Mutating a minibinder against a Halanaeroarchaeum signal transduction protein

The surface this minibinder covers is mostly helical, a patch of nonpolar side chains bordered by charged ones. It belongs to a signal transduction protein from Halanaeroarchaeum, possibly just one domain of it.

The target sequence: MAQLTLRDVMTREFVGVSPSDTVVGAVRLIREEGGYNAVVLQGREPKGVLTAGDVLDALAAGEDVETRTVGDVMQTDAPSLSPDVDIGEAATTMLSTDSDVVLVNGDDGLLGIVTARELARYTWGRTNRSDQRPDELNEELGEQTATATEEYSTQSICEVCGSLSHDLVNVNGQLLCPDCREV

The 72-residue starting binder: GPPRKSPAERRRERLEIVLERVEDSPDPELKELVRDIAELLLSNWAREREEGRERVRANIDKVRDFQRRYLQ

This is the structural model for those sequences.
Amino acid sequence: MAQLTLRDVMTREFVGVSPSDTVVGAVRLIREEGGYNAVVLQGREPKGVLTAGDVLDALAAGEDVETRTVGDVMQTDAPSLSPDVDIGEAATTMLSTDSDVVLVNGDDGLLGIVTARELARYTWGRTNRSDQRPDELNEELGEQTATATEEYSTQSICEVCGSLSHDLVNVNGQLLCPDCREV
Amino acid sequence: GPPRKSPAERRRERLEIVLERVEDSPDPELKELVRDIAELLLSNWAREREEGRERVRANIDKVRDFQRRYLQ
Repeated sequence: MAQLTLRDVMTREFVGVSPSDTVVGAVRLIREEGGYNAVVLQGREPKGVLTAGDVLDALAAGEDVETRTVGDVMQTDAPSLSPDVDIGEAATTMLSTDSDVVLVNGDDGLLGIVTARELARYTWGRTNRSDQRPDELNEELGEQTATATEEYSTQSICEVCGSLSHDLVNVNGQLLCPDCREV
Repeated sequence: GPPRKSPAERRRERLEIVLERVEDSPDPELKELVRDIAELLLSNWAREREEGRERVRANIDKVRDFQRRYLQ
């Protein structure tokens, strides 16, 4: 089975705010719409992402966030990926940048967004169904957590096949044994 | 080895700092902002991530339980 791409899983419906909106108003809107993040737009141009975490960080630092604008608090370095990127690579990007949102940009601008929630929904089912030989590139991207970290000597359970292994790699929030991450 | 702080643990620590500061504030908009932030951080986003992990854990436990019984 071919791997899913961001075009396949992205949402085109998202909360939009402007840089000049107040943080108080923007957070209230996000909550009322049932969202978790907002894309910050000026016209049709994405300028950044506002997350509850960004607001929390500013508050914890002692900033007077209640009197500031979205532009003052937003993250301008949210990952931006092509709609043709597969979901495994997108999950790796989210983990390496500690991001909750990925902007999906095409040639003509923002096409949609992807959150960790969308990615998690698809990775488990796709791995269990697609039992073909794995793409070697995707396998290497799934192993990026192996460096400089503490080595664990205990065995754990592969979350796809249930096998015990001491060589599990976290791929897209799942611990996979060598056999499963080769698929 | 020593545990690394998870994103959820870091978020909880920051929320605790903010809640302590807001407790003494007379500003109702600041208190409402903090409530909205806490709801967003503790809501469906965090819950759906934890539920997904619990589903994986539950499936692994069922497989282990079956293997144990089947091997007897």

Binder Leu15 and Val18, on the first helix, and Leu33, Ile37, Leu40 and Leu41, on the second, cover a target patch that includes Val27, Ala52, Leu56 and Leu59. Nearby, acidic binder residues pair with target Arg28, Arg31 and Arg117.

Every structure and outcome here reflects a prediction model's view, not an experiment. Each variant mutates the current lead, initially the starting binder, and is compared with it.

The first variant, p.Arg10His with p.Arg21Met, ranks worse. In the lead, binder Arg10 forms a salt bridge with target Asp98, and binder Arg21 hydrogen-bonds to the backbone of target Ala60. Histidine is mostly uncharged and methionine's side chain cannot donate a hydrogen bond, so either could matter. The variant has no reliable docked position.

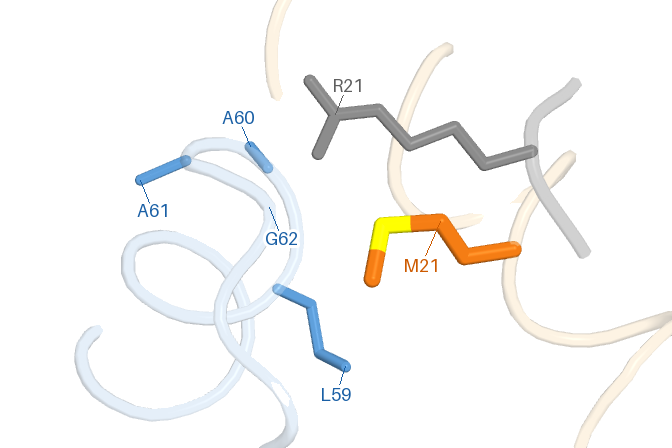
The p.Arg21Met site near target Leu59, Ala60 and Gly62, with the old side chain gray, the new one orange and target residues blue. The close-ups each come from a single predicted structure, whose polar contacts are dashed; the text follows the consensus of the predictions, so the two can differ.

On its own, p.Leu40Arg is predicted to destabilize the complex. Binder Leu40 nestles against target Ile30, Arg31 and Ala52. Arginine probably brings too much length and positive charge to this spot beside another arginine, and the model cannot place the binder with confidence.

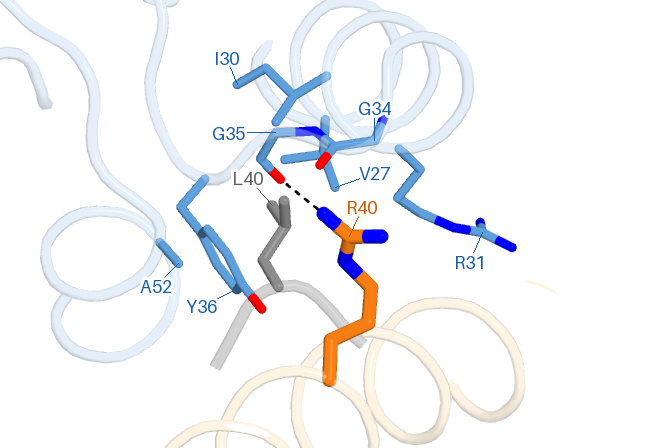
The p.Leu40Arg site among target Ile30, Arg31, Tyr36 and Ala52.

The mutation p.Ile17Tyr is predicted to be harmless, ranking about level with the lead. Binder Ile17, on the first helix, only grazes target Ala60, whereas tyrosine rests against it in a different binding pose. The added contact brings no evident gain, and the lead stays.

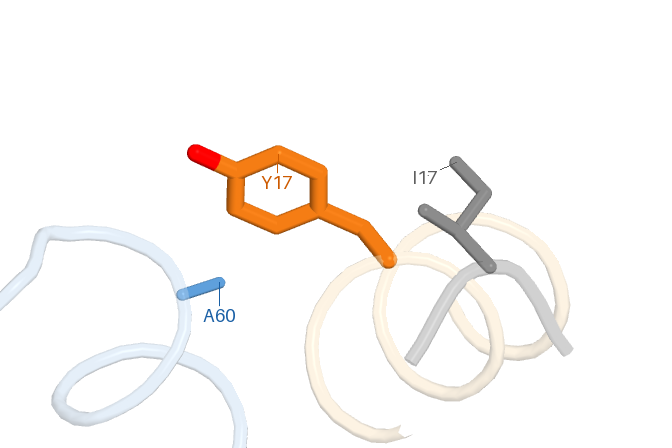
The p.Ile17Tyr site beside target Ala60.

Combining p.Val34Leu and p.Val56Ala gives a variant that underperforms in silico. Both sit on the binder's second helix, where Val34 brushes target Leu59 and Val56 has no consistent partner. The variant's placement is uncertain, and such sparse contacts do not explain the loss.

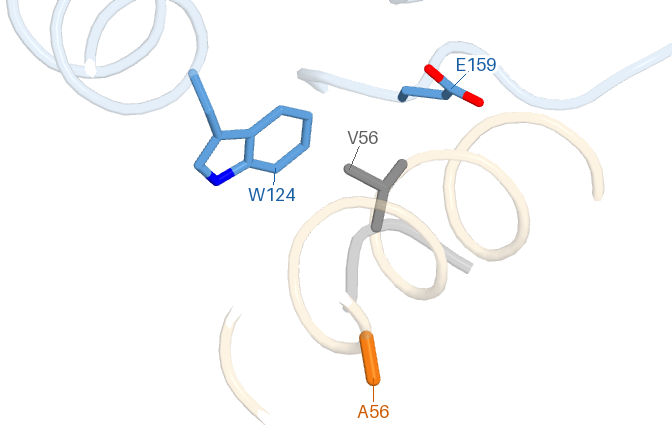
The p.Val56Ala site near target Trp124 and Glu159.

Together, p.Leu33Asn and p.Arg64Leu are predicted to be harmful. Binder Leu33 lies among target Val24, Val27, Val55 and Leu59, while binder Arg64 makes no lasting contact. No dependable pose emerges. A polar amide in that greasy hollow is the likelier culprit, though the pairing leaves this unproven.

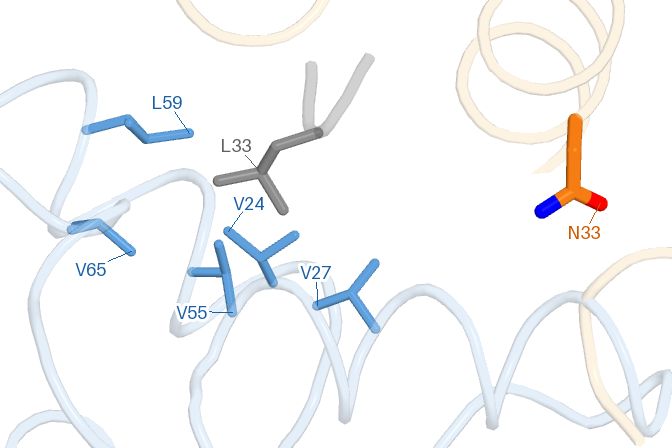
The p.Leu33Asn site among target Val24, Val27, Val55 and Leu59.

With p.Arg21Tyr alone, the binder ranks worse and cannot be docked convincingly. Tyrosine, like the earlier methionine, may be unable to reproduce the hydrogen bond that long, flexible Arg21 makes to the backbone of target Ala60.

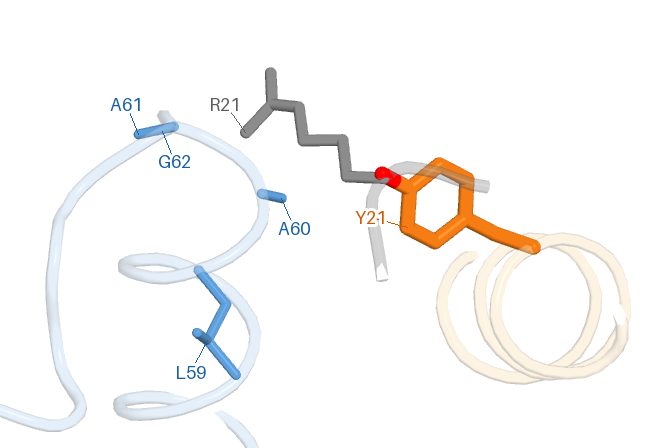
The p.Arg21Tyr site near target Leu59, Ala60 and Gly62.

A variant carrying p.Val22Tyr and p.Asn44Lys outperforms the lead in silico by a wide margin. Binder Val22 has no stable contact, but tyrosine reaches target Leu59, packing against it and hydrogen-bonding to its backbone. Binder Lys44 gives up the contact Asn44 makes with target Tyr36. As the pose shifts, binder Trp45 meets target Arg117, and binder Arg53 bonds to the target's Ser99 backbone and Asp100. The tyrosine is an appealing explanation, but neither mutation is isolated. Both enter the new lead.

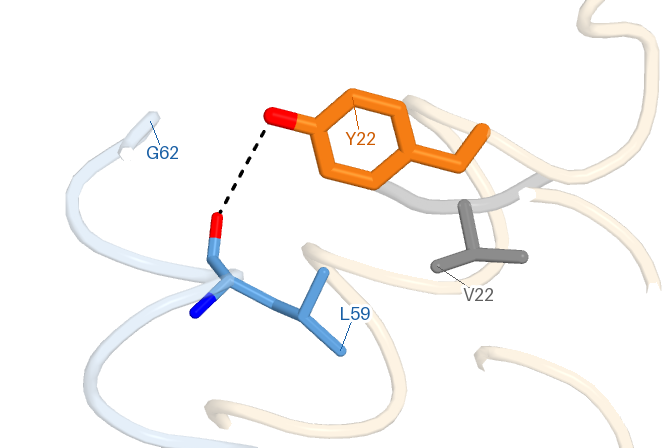
The p.Val22Tyr site beside target Leu59 and Gly62.

The pair p.Arg49Ser and p.Arg57Tyr underperforms in silico. In the current lead, binder Arg49 leans on target Tyr36 and pairs with Asp100, and binder Arg57 touches target Leu95. Neither replacement holds a contact, and binder Arg53 loses a salt bridge to target Asp98. Removing positive charge near these aspartates plausibly contributes.

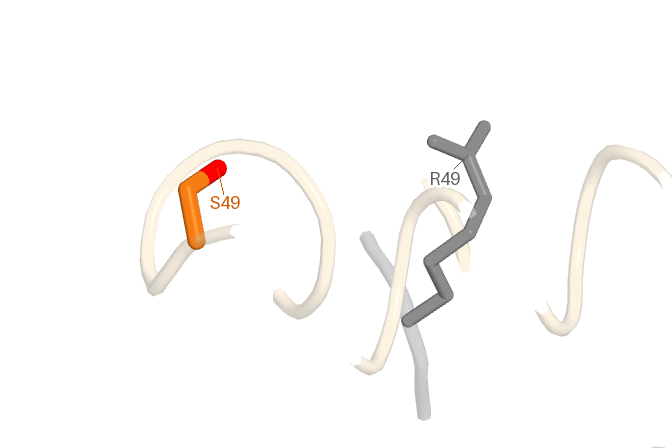
The p.Arg49Ser site, with no target residue close enough to draw.

Reverting with p.Tyr22Val while adding p.Asn59Val is predicted to destabilize the complex severely. The packing and hydrogen bond between binder Tyr22 and target Leu59 disappear, while binder position 59 has no steady partner before or after. Binder Arg11 gains salt bridges to target Asp54 and Asp57, evidently without compensating. This strengthens the case for Tyr22 but does not clear the second mutation.

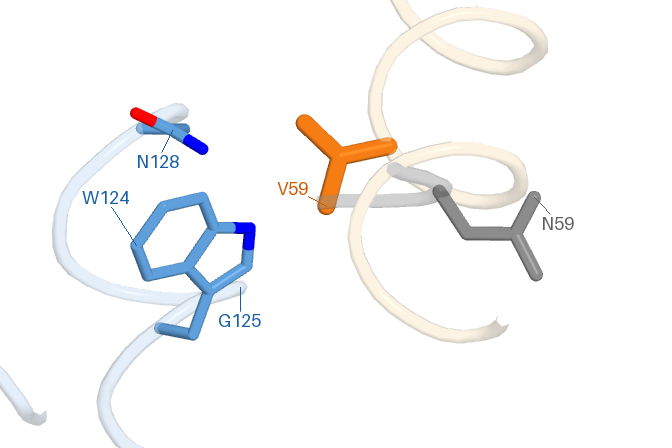
The p.Asn59Val site near target Trp124, Gly125 and Asn128.

Introducing p.Leu30Phe with p.Leu40Ser is predicted to be very harmful. Binder Leu30 only skims target Leu59 and Glu66, whereas binder Leu40 fills the space by target Ile30, Arg31 and Ala52. Small, polar serine would probably leave that space underfilled, although the bulky phenylalanine may share the blame. No trustworthy pose is found.

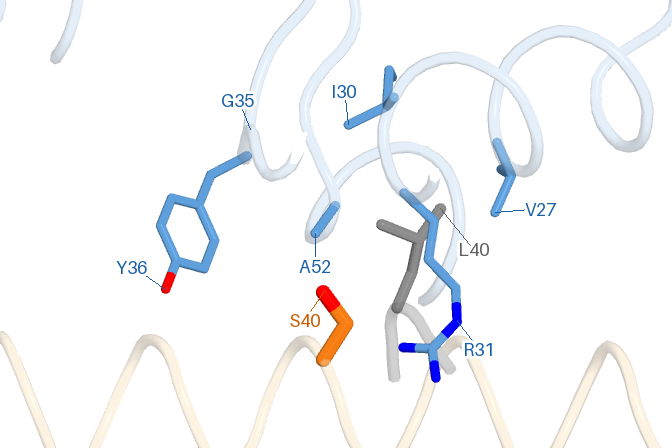
The p.Leu40Ser site among target Ile30, Arg31, Tyr36 and Ala52.

The single mutation p.Leu40Ile is predicted to be helpful. Isoleucine keeps leucine's contacts with target Ile30, Arg31 and Ala52 and adds Tyr36, suggesting that a side chain branched nearer the backbone fits better. The pose adjusts: binder Asp36 and Glu51 gain salt bridges to target Arg28 and Arg117, respectively, and binder Lys44 now meets target Tyr36, while binder Trp45 and Arg49 lose packing contacts. Ile40 joins the lead.

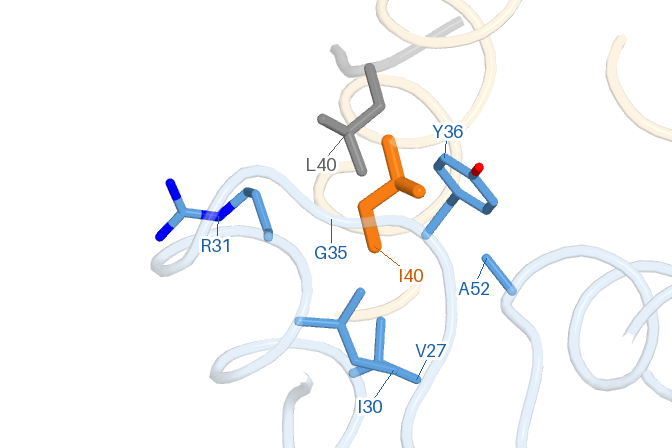
The p.Leu40Ile site among target Ile30, Arg31, Tyr36 and Ala52.

With p.Arg53Asn, the variant ranks about the same, so the lead is unchanged. Binder Arg53 now lies against target Glu159, and the shorter asparagine finds no regular partner. That contact appears dispensable.

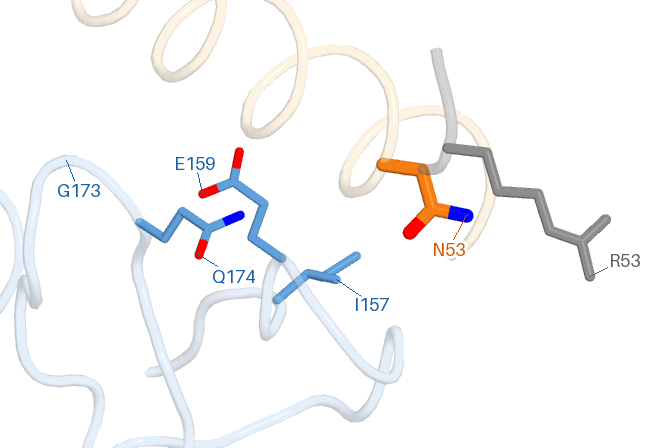
The p.Arg53Asn site near target Ile157, Glu159 and Gln174.

Next, p.Glu51Gln is predicted to be harmless, with no real gain. Binder Glu51 forms salt bridges with target Arg117 and Arg121, while neutral glutamine simply packs against Arg117. These ion pairs may be worth little, as is common where water competes for them. The lead keeps glutamate.

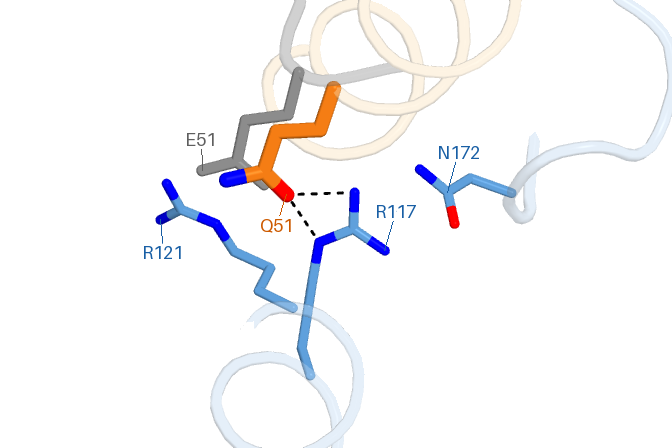
The p.Glu51Gln site beside target Arg117 and Arg121.

When p.Leu33Ser accompanies p.Glu51Gln, the variant ranks far worse. Binder Leu33 spans target Val24, Val27, Val55, Leu59 and Glu66, but serine reaches only Val24. Binder Gln51 hardly meets target Arg117. Since the glutamine alone makes little difference on this same lead, the loss points to position 33, which seems to need nonpolar bulk that neither serine nor asparagine supplies.

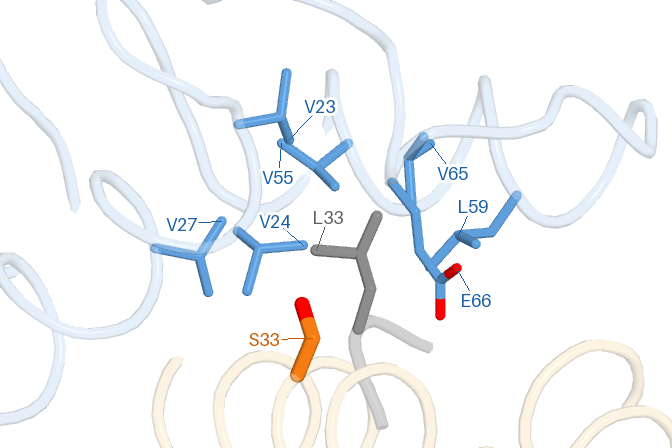
The p.Leu33Ser site among target Val24, Val27, Val55, Leu59 and Glu66.

The combination of p.Arg14Asp and p.Leu41Met is predicted to stabilize the complex. Flexible binder Met41 retains leucine's contacts with target Ala52 and Leu56 and extends to Tyr36 and Gly53. Binder Asp14 still touches target Ala60, but loses Leu56 and trades a salt bridge with Asp57 for a like-charge encounter, which looks unfavorable. Meanwhile, binder Arg11 gains a hydrogen bond to target Tyr36 and packing with Leu56. Better packing may outweigh the repulsion, but the credit cannot be divided. Both mutations carry forward.

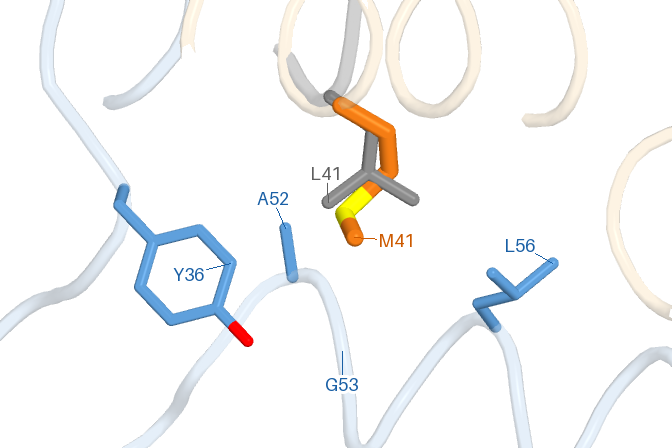
The p.Leu41Met site among target Tyr36, Ala52, Gly53 and Leu56.

Pairing p.Ile37Met with p.Ile40Leu makes the binder underperform badly in silico. Binder Met37 keeps target Ala52, Val55 and Leu56 but loses Val27, and binder Leu40 loses target Tyr36. Binder Arg11 also parts from target Tyr36 and Asp54, and binder Leu33 from target Leu59. Leucine has already ranked below isoleucine at position 40, so the methionine's share is unclear.

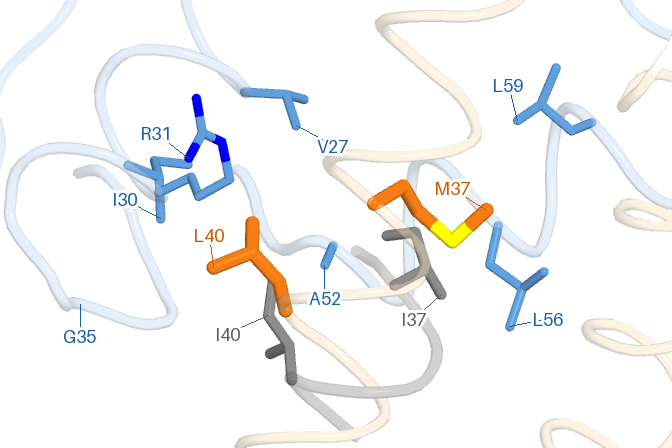
The p.Ile37Met and p.Ile40Leu sites near target Val27, Ile30, Ala52 and Leu56.

Applied to the current lead, p.Glu51Gln ranks about the same and is not kept. The salt bridge from binder Glu51 to target Arg117 gives way to glancing contact with Arg117 and Ala120. Again, this charge seems optional.

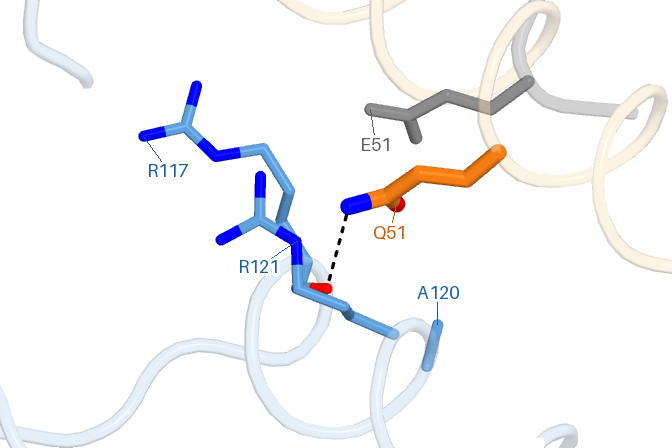
The p.Glu51Gln site near target Arg117, Ala120 and Arg121.

The best design overall carries p.Arg14Asp, p.Val22Tyr, p.Leu40Ile, p.Leu41Met and p.Asn44Lys. It ranks far better than the start, and its interface is predicted with confidence.

Its sequence: GPPRKSPAERRREDLEIVLERYEDSPDPELKELVRDIAEIMLSKWAREREEGRERVRANIDKVRDFQRRYLQ

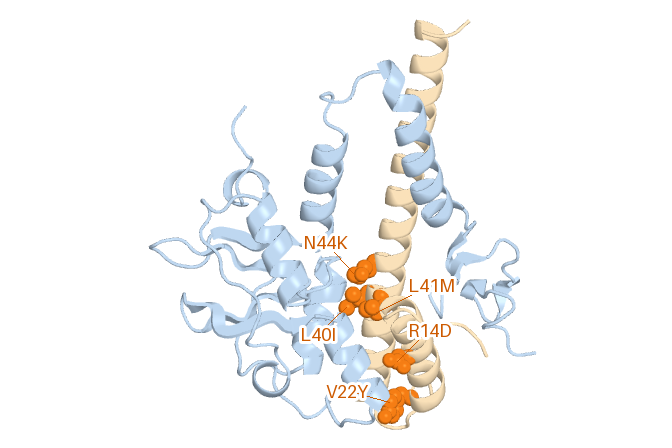
The whole final complex, with the target pale blue, the binder pale orange and side chains that differ from the start as orange spheres.

The predictions favor a well-filled nonpolar center. On the binder's second helix, that means leucine at 33 against target Val24, Val27 and Leu59, isoleucine at 37 over Val27, Ala52 and Leu56, and isoleucine at 40 reaching Ile30, Arg31 and Tyr36. Methionine fits at 41, though it is tested only alongside Asp14. Binder Leu15 and Val18, never mutated, cover target Leu56 from the first helix.

At the edges, the predictions favor arginine at binder position 21, bonded to the backbone of target Leu59 and Ala60. Binder Tyr22 looks worth keeping, although its contact with Leu59 is not a steady feature of the final model. Binder Arg11 pairs with target Asp54 and Asp57, and binder Glu32, Asp36 and Glu39 face target Arg28 and Arg31, though none is tested directly. Binder positions 17, 51 and 53 tolerate the replacements tried. The changes to avoid are small, polar or charged side chains at 33 and 40, and the loss of arginine at 21.